Client: A glutamate on one of the target's strands faces my minibinder, amid small residues and polar loops. The target is a Cyanovirin-N domain-containing protein from Monilinia vaccinii-corymbosi.

Target sequence: MAKLSSVLFVSASLLVSVTNAASGFLKSCDVGTLGYIAPKISISCGGVTKQLDMNTCIGNVGGKLVWGKTGFSGACRNCAISKNSLCCGECDEYGPPGNTKYGPPGNTINHNTCVTADDGIGYDSKKEELYC

Starting binder: ESEYERKAKELAEKYKEKLRAGDISAADELRRKLNDLGEELGVPVLEQQKVQVEVLEEVLKELEEEGVDEKILEKLRKEIKNKKEFIERLENN

Modelled complex:
């Protein structure tokens, strides 16, 4: 007789939402001030410049920038802000994550790969920090 | 002429020599150095890419006139095309 209430209580589908990645920092930060000096982005949030090391947020998977991985700058180069995105002109398709600059000669290179910054970066107003 | 432009031209000359010799491994290493030089000198990426296109187009023109292997020429044309597309992305916001 009490079994139904336990199952319905598990409508804690709210628990699933808690594990989602960061996003939406441009609601609190001025996109017009978004800059990049490898491997960090910078942006003004509430009039104060904040920084985030993008190696903690993105990696290189098969020559593409991917959120939720690490170490992108070890395999990608020629990176700059384009509008609201971080774009790299080249990323190696193969190679270990981390600080390896280039793969072996003749390694396959993917060109022109981007991540949209607002898709993976949030702003914590209590700590006044960018996070991913 | 900036320091980056001058050094990029020096690397491009060596790169061209390796391509003439068919030393693809050494040419690729010099291309990587050309790519990295701008970061070492603190040059904005957009400016780096524009200079690289300029020097690579000159290399291509000279190697075309010399009748270098078409496979080498096509790889160089593709690299230049990719850099031009990236420049366009960066400029168009």

Consultant: Every structure and binding effect here is inferred by computation, not observed.

Client: The first trial makes the binder replacements R32D, F86L and L90I. On the target, R32 touches Y102 and G103, F86 covers N78, C87, C88, G89 and N112, and L90 meets A80.

Consultant: The calculation favors this trio, which becomes the best design so far. L86 keeps only target G89, I90 retains A80, and D32 sits near the like-charged target E90. Binder R31 and N82 gain contacts, while E39 loses a salt bridge. No single replacement can take the credit.

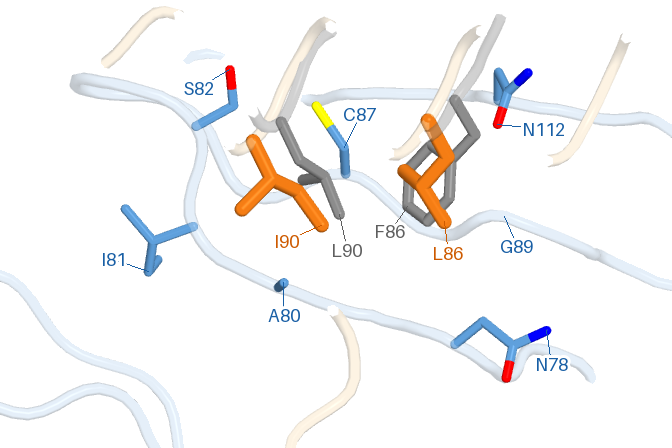
F86L and L90I near target A80 and G89, with old side chains gray, new ones orange and target residues blue. Here and below, any dashes link polar atoms that lie close in one sampled model; the text goes by what most predictions agree on, which may be fewer bonds.

Client: Building on that, what about N35S, V45I and I90A? N35 hydrogen-bonds to target N78 and E90, V45 rests against N78 and A80, and I90 against A80.

Consultant: They are strongly disfavored, with no reliable docking. Shortening two contacting side chains may leave gaps.

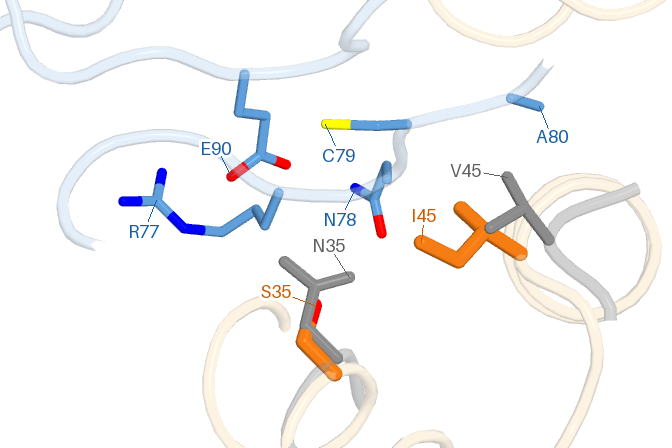
V45I and N35S overlaid on the earlier pose, near target N78, A80 and E90.

Client: Next come V45I, L86W and I90V, where the binder meets target N78, G89 and A80.

Consultant: Predicted binding is greatly impaired, and the binder's placement becomes uncertain. Tryptophan may crowd G89, though all three replacements reshape this patch.

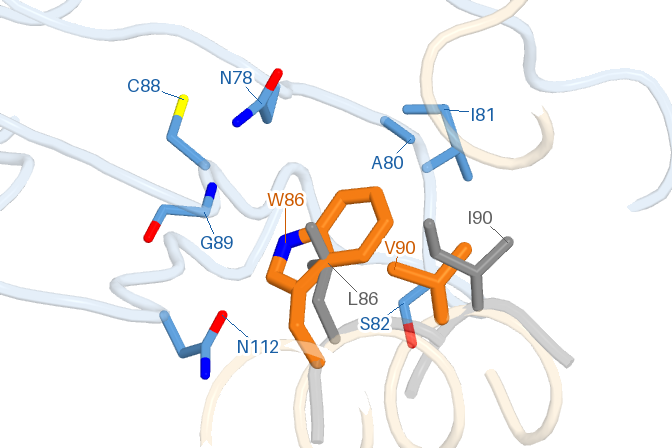
L86W and I90V overlaid on the earlier pose, near target A80 and G89.

Client: And D28N, R31F and N82D? D28 grazes target G106, R31 forms a salt bridge with E90, and N82 hydrogen-bonds to H111 and N112.

Consultant: The calculation strongly disfavors them and settles on no arrangement. Phenylalanine cannot form that salt bridge, and aspartate lacks asparagine's side-chain hydrogen-bond donor; either could matter.

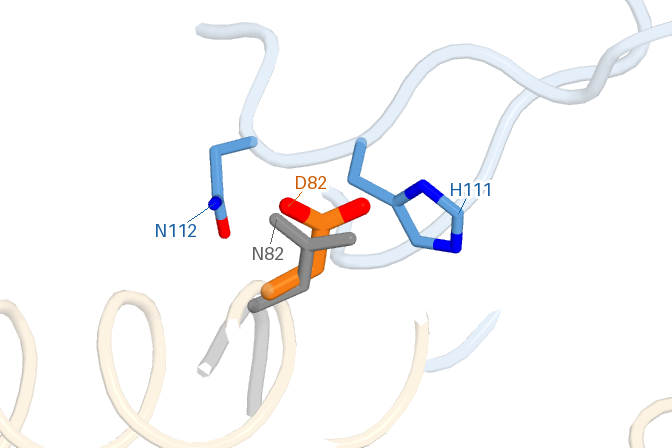
N82D beside target H111 and N112.

Client: What of R31Y, N35K and E85Y? R31 and N35 both hold target E90, while E85 skims N112.

Consultant: These are predicted to impair binding severely, leaving no dependable complex. Both of the glutamate's partners change, and lysine's charge apparently does not compensate.

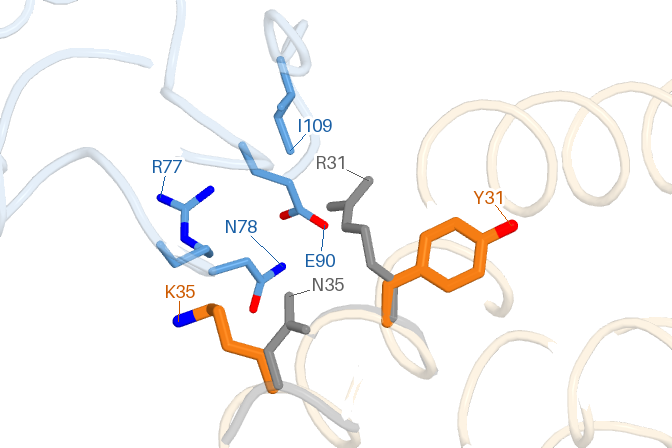
N35K and R31Y overlaid on the earlier pose, near target N78 and E90.

Client: Suppose we take R31K, R89D and N93D. R31 pairs with target E90, R89's backbone bonds to S82, and N93 touches S82 and bonds to K83's backbone.

Consultant: That set is heavily disfavored, and its position is unresolved. Lysine keeps the charge but loses arginine's reach and hydrogen-bonding geometry; the new acids may also contribute.

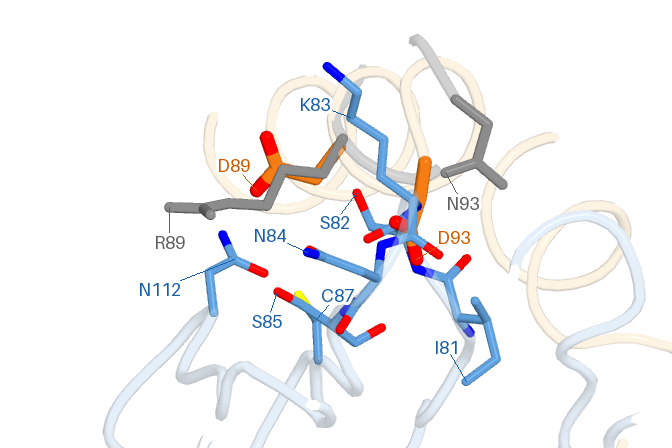
N93D and R89D overlaid on the earlier pose, near target S82 and K83.

Client: How about N93H alone, at that contact with target S82 and K83?

Consultant: It is predicted to impair binding. Histidine still touches K83 but loses S82 and the backbone hydrogen bond, suggesting that the smaller amide fits better. Binder E85 gains a bond to target N112, apparently without making up the loss.

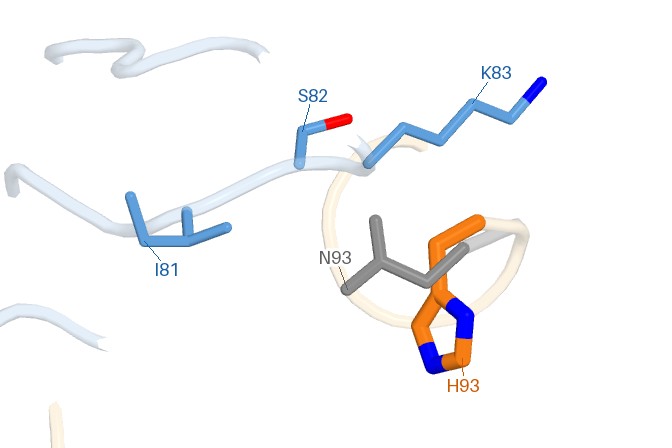
N93H beside target S82 and K83.

Client: Consider D28E, R31Q and R89L. D28 brushes target G106, R31 pairs with E90, and R89's backbone bonds to S82.

Consultant: The combination is strongly disfavored. E28 has no lasting contact, while L89 keeps the backbone bond and touches target N112. Q31 offers E90 only a neutral hydrogen bond, so the lost salt bridge is a plausible cause.

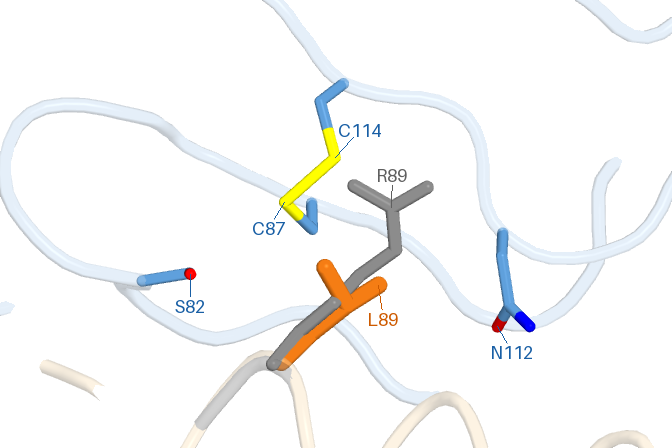
R89L near target S82, N112 and C114.

Client: And R89L by itself, at the same backbone contact with target S82?

Consultant: This one is predicted to improve binding and becomes the best design so far. The backbone bond persists, needing no particular side chain. Elsewhere, binder D32 engages target Y102, and D36 gains a salt bridge with K101. Leucine may let the binder settle better, though local contacts don't explain it. The previous loss thus points to D28E, R31Q or both.

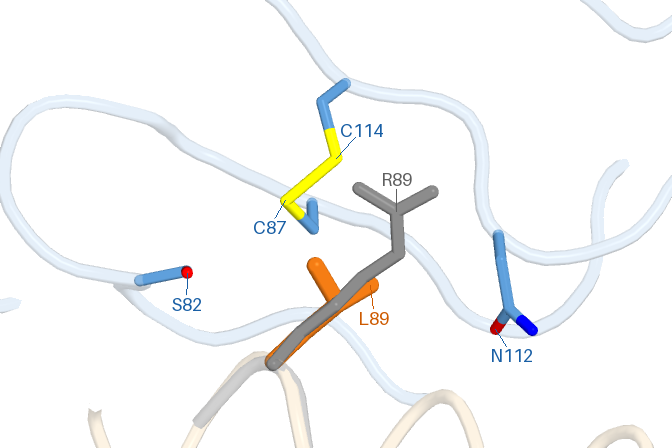
R89L alone, near target S82, C87 and N112.

Client: From there, take D32K, N35F and L89E. D32 touches target Y102 and lies near E90, N35 bonds to N78 and E90, and L89 to S82.

Consultant: The calculation disfavors them by a wide margin. K32 stays against Y102 and E89 adds a bond to S82, but F35 only brushes R77, E90 and Y102. Losing the asparagine's bonds may outweigh relieving the charge repulsion at position 32.

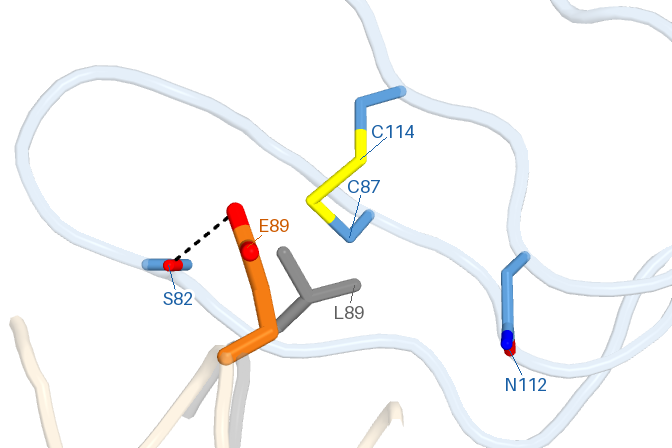
L89E near target S82 and N112.

Client: What about R31K, L89A and I90F, whose present target partners are E90, S82 and A80?

Consultant: A large impairment is predicted, with no trustworthy docking. Lysine may again be a poor substitute, or phenylalanine too bulky beside A80.

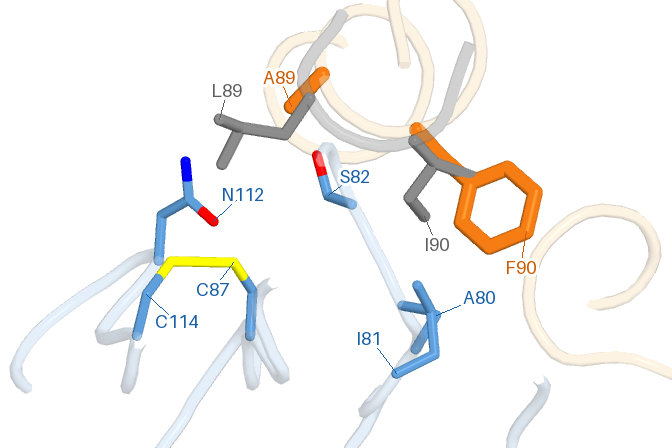
I90F and L89A overlaid on the earlier pose, near target A80 and S82.

Client: Then L19M, L86F and L89R? L19 has no persistent target contact, L86 touches G89, and L89 bonds to S82.

Consultant: They are strongly disfavored. M19 remains off the interface. F86 spreads over target C87, C88, G89 and N112, and R89 reaches N112 and C114, but binder N82 loses its bond to N112. The larger side chains may displace their helix, so broader contact need not mean better fit.

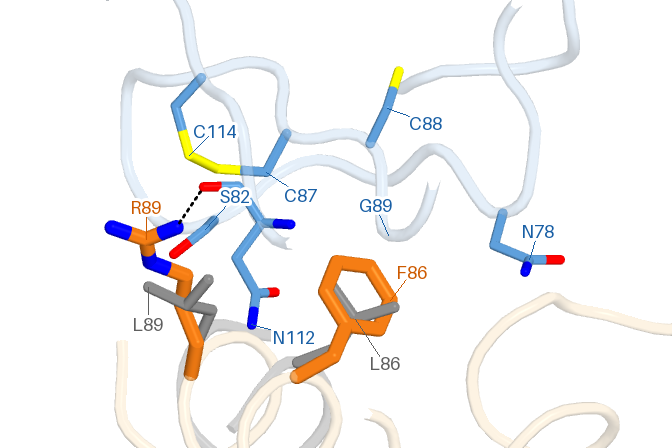
L86F and L89R near target C87, G89 and N112.

Client: What does N35F do alone, replacing the partner of target N78 and E90?

Consultant: It is predicted to impair binding sharply. The ring leans on target R77 and makes neither hydrogen bond, while binder R31 comes near that like charge and loses its packing against E90. This polar spot seems to need a compact amide.

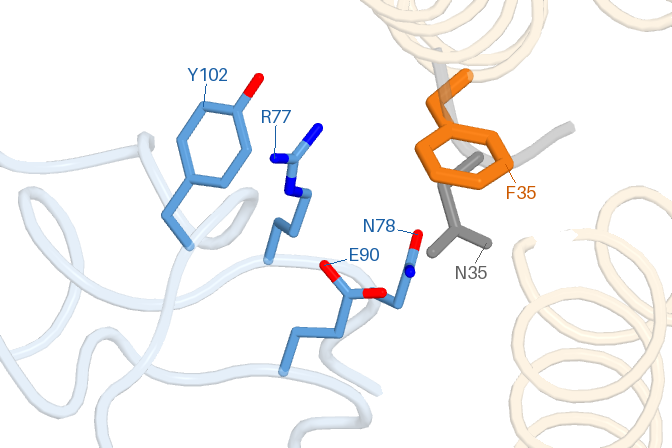
N35F among target R77, N78, E90 and Y102.

Client: And N35D, I90Q and N92Q? N35 bonds to target N78 and E90, I90 meets A80, and N92 grazes K83.

Consultant: The calculation strongly disfavors these and cannot place the binder reliably. Aspartate could repel E90, and glutamine brings polarity to a nonpolar contact.

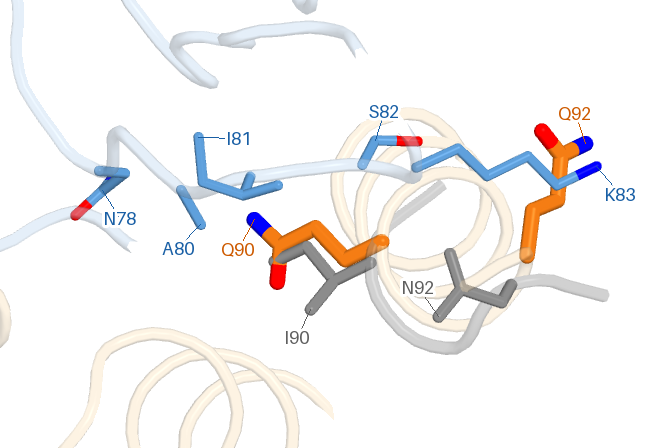
I90Q and N92Q overlaid on the earlier pose, near target A80 and K83.

Client: How does L86Q fare, given that L86 touches only target G89?

Consultant: It is heavily disfavored, with no clear bound arrangement. Glycine leaves a flat surface that leucine can cover, whereas a buried amide might lack hydrogen-bond partners.

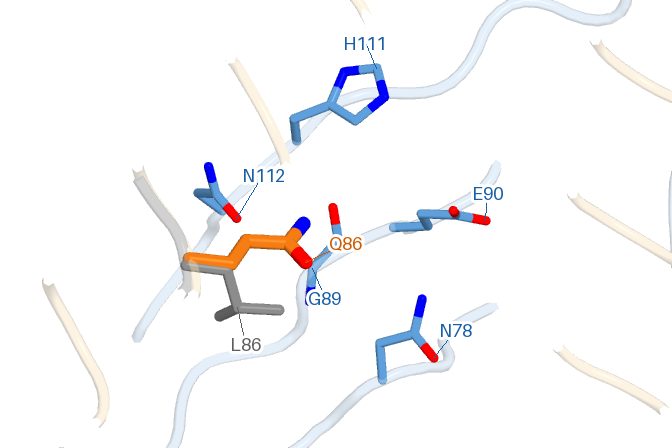
L86Q overlaid on the earlier pose, near target N78 and G89.

Client: And I90A, at the contact with target A80?

Consultant: Predicted binding suffers greatly, and the docking is again uncertain. Alanine is probably too short to fill the space against another alanine.

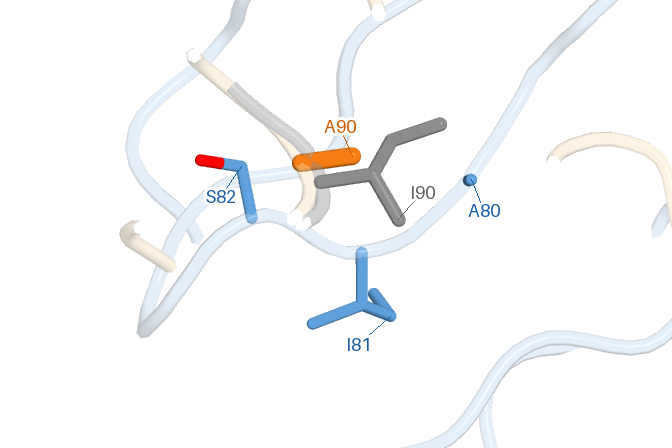
I90A overlaid on the earlier pose, near target A80, I81 and S82.

Client: Which design is best overall?

Consultant: The one carrying R32D, F86L, R89L and L90I. The calculation strongly favors it over the start and models its interface with confidence.

Final binder: ESEYERKAKELAEKYKEKLRAGDISAADELRDKLNDLGEELGVPVLEQQKVQVEVLEEVLKELEEEGVDEKILEKLRKEIKNKKELIELIENN

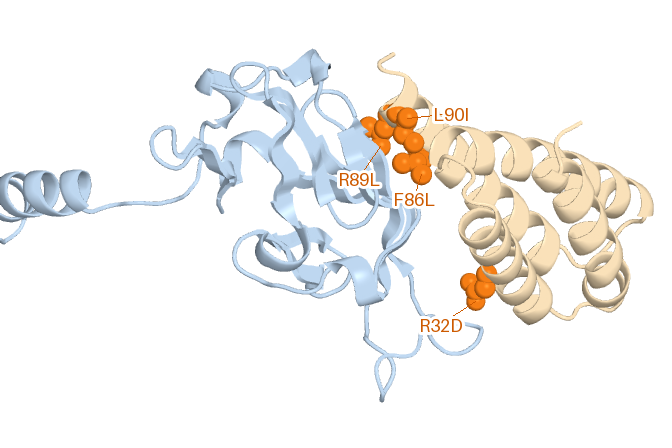
The final complex, with the target pale blue, the binder pale orange and changed side chains as orange spheres.

Client: So what does this target want?

Consultant: The predictions favor polar partners around target E90: binder N35, which also bonds to N78, and probably R31, though that arginine is never replaced alone. Binder D32, D36 and E39 engage the target's K101 and Y102 loop, and N82 holds H111 and N112, but their separate contributions are untested.

Over the target's small G89 and A80, the predictions favor medium aliphatic side chains, L86 and I90, with V45 alongside. Leucine is preferred to arginine at binder position 89, and asparagine to histidine at 93. They argue against an aromatic ring at 35, a polar side chain at 86 and shrinking 90 to alanine, and more tentatively against aromatic bulk at 86 or 90.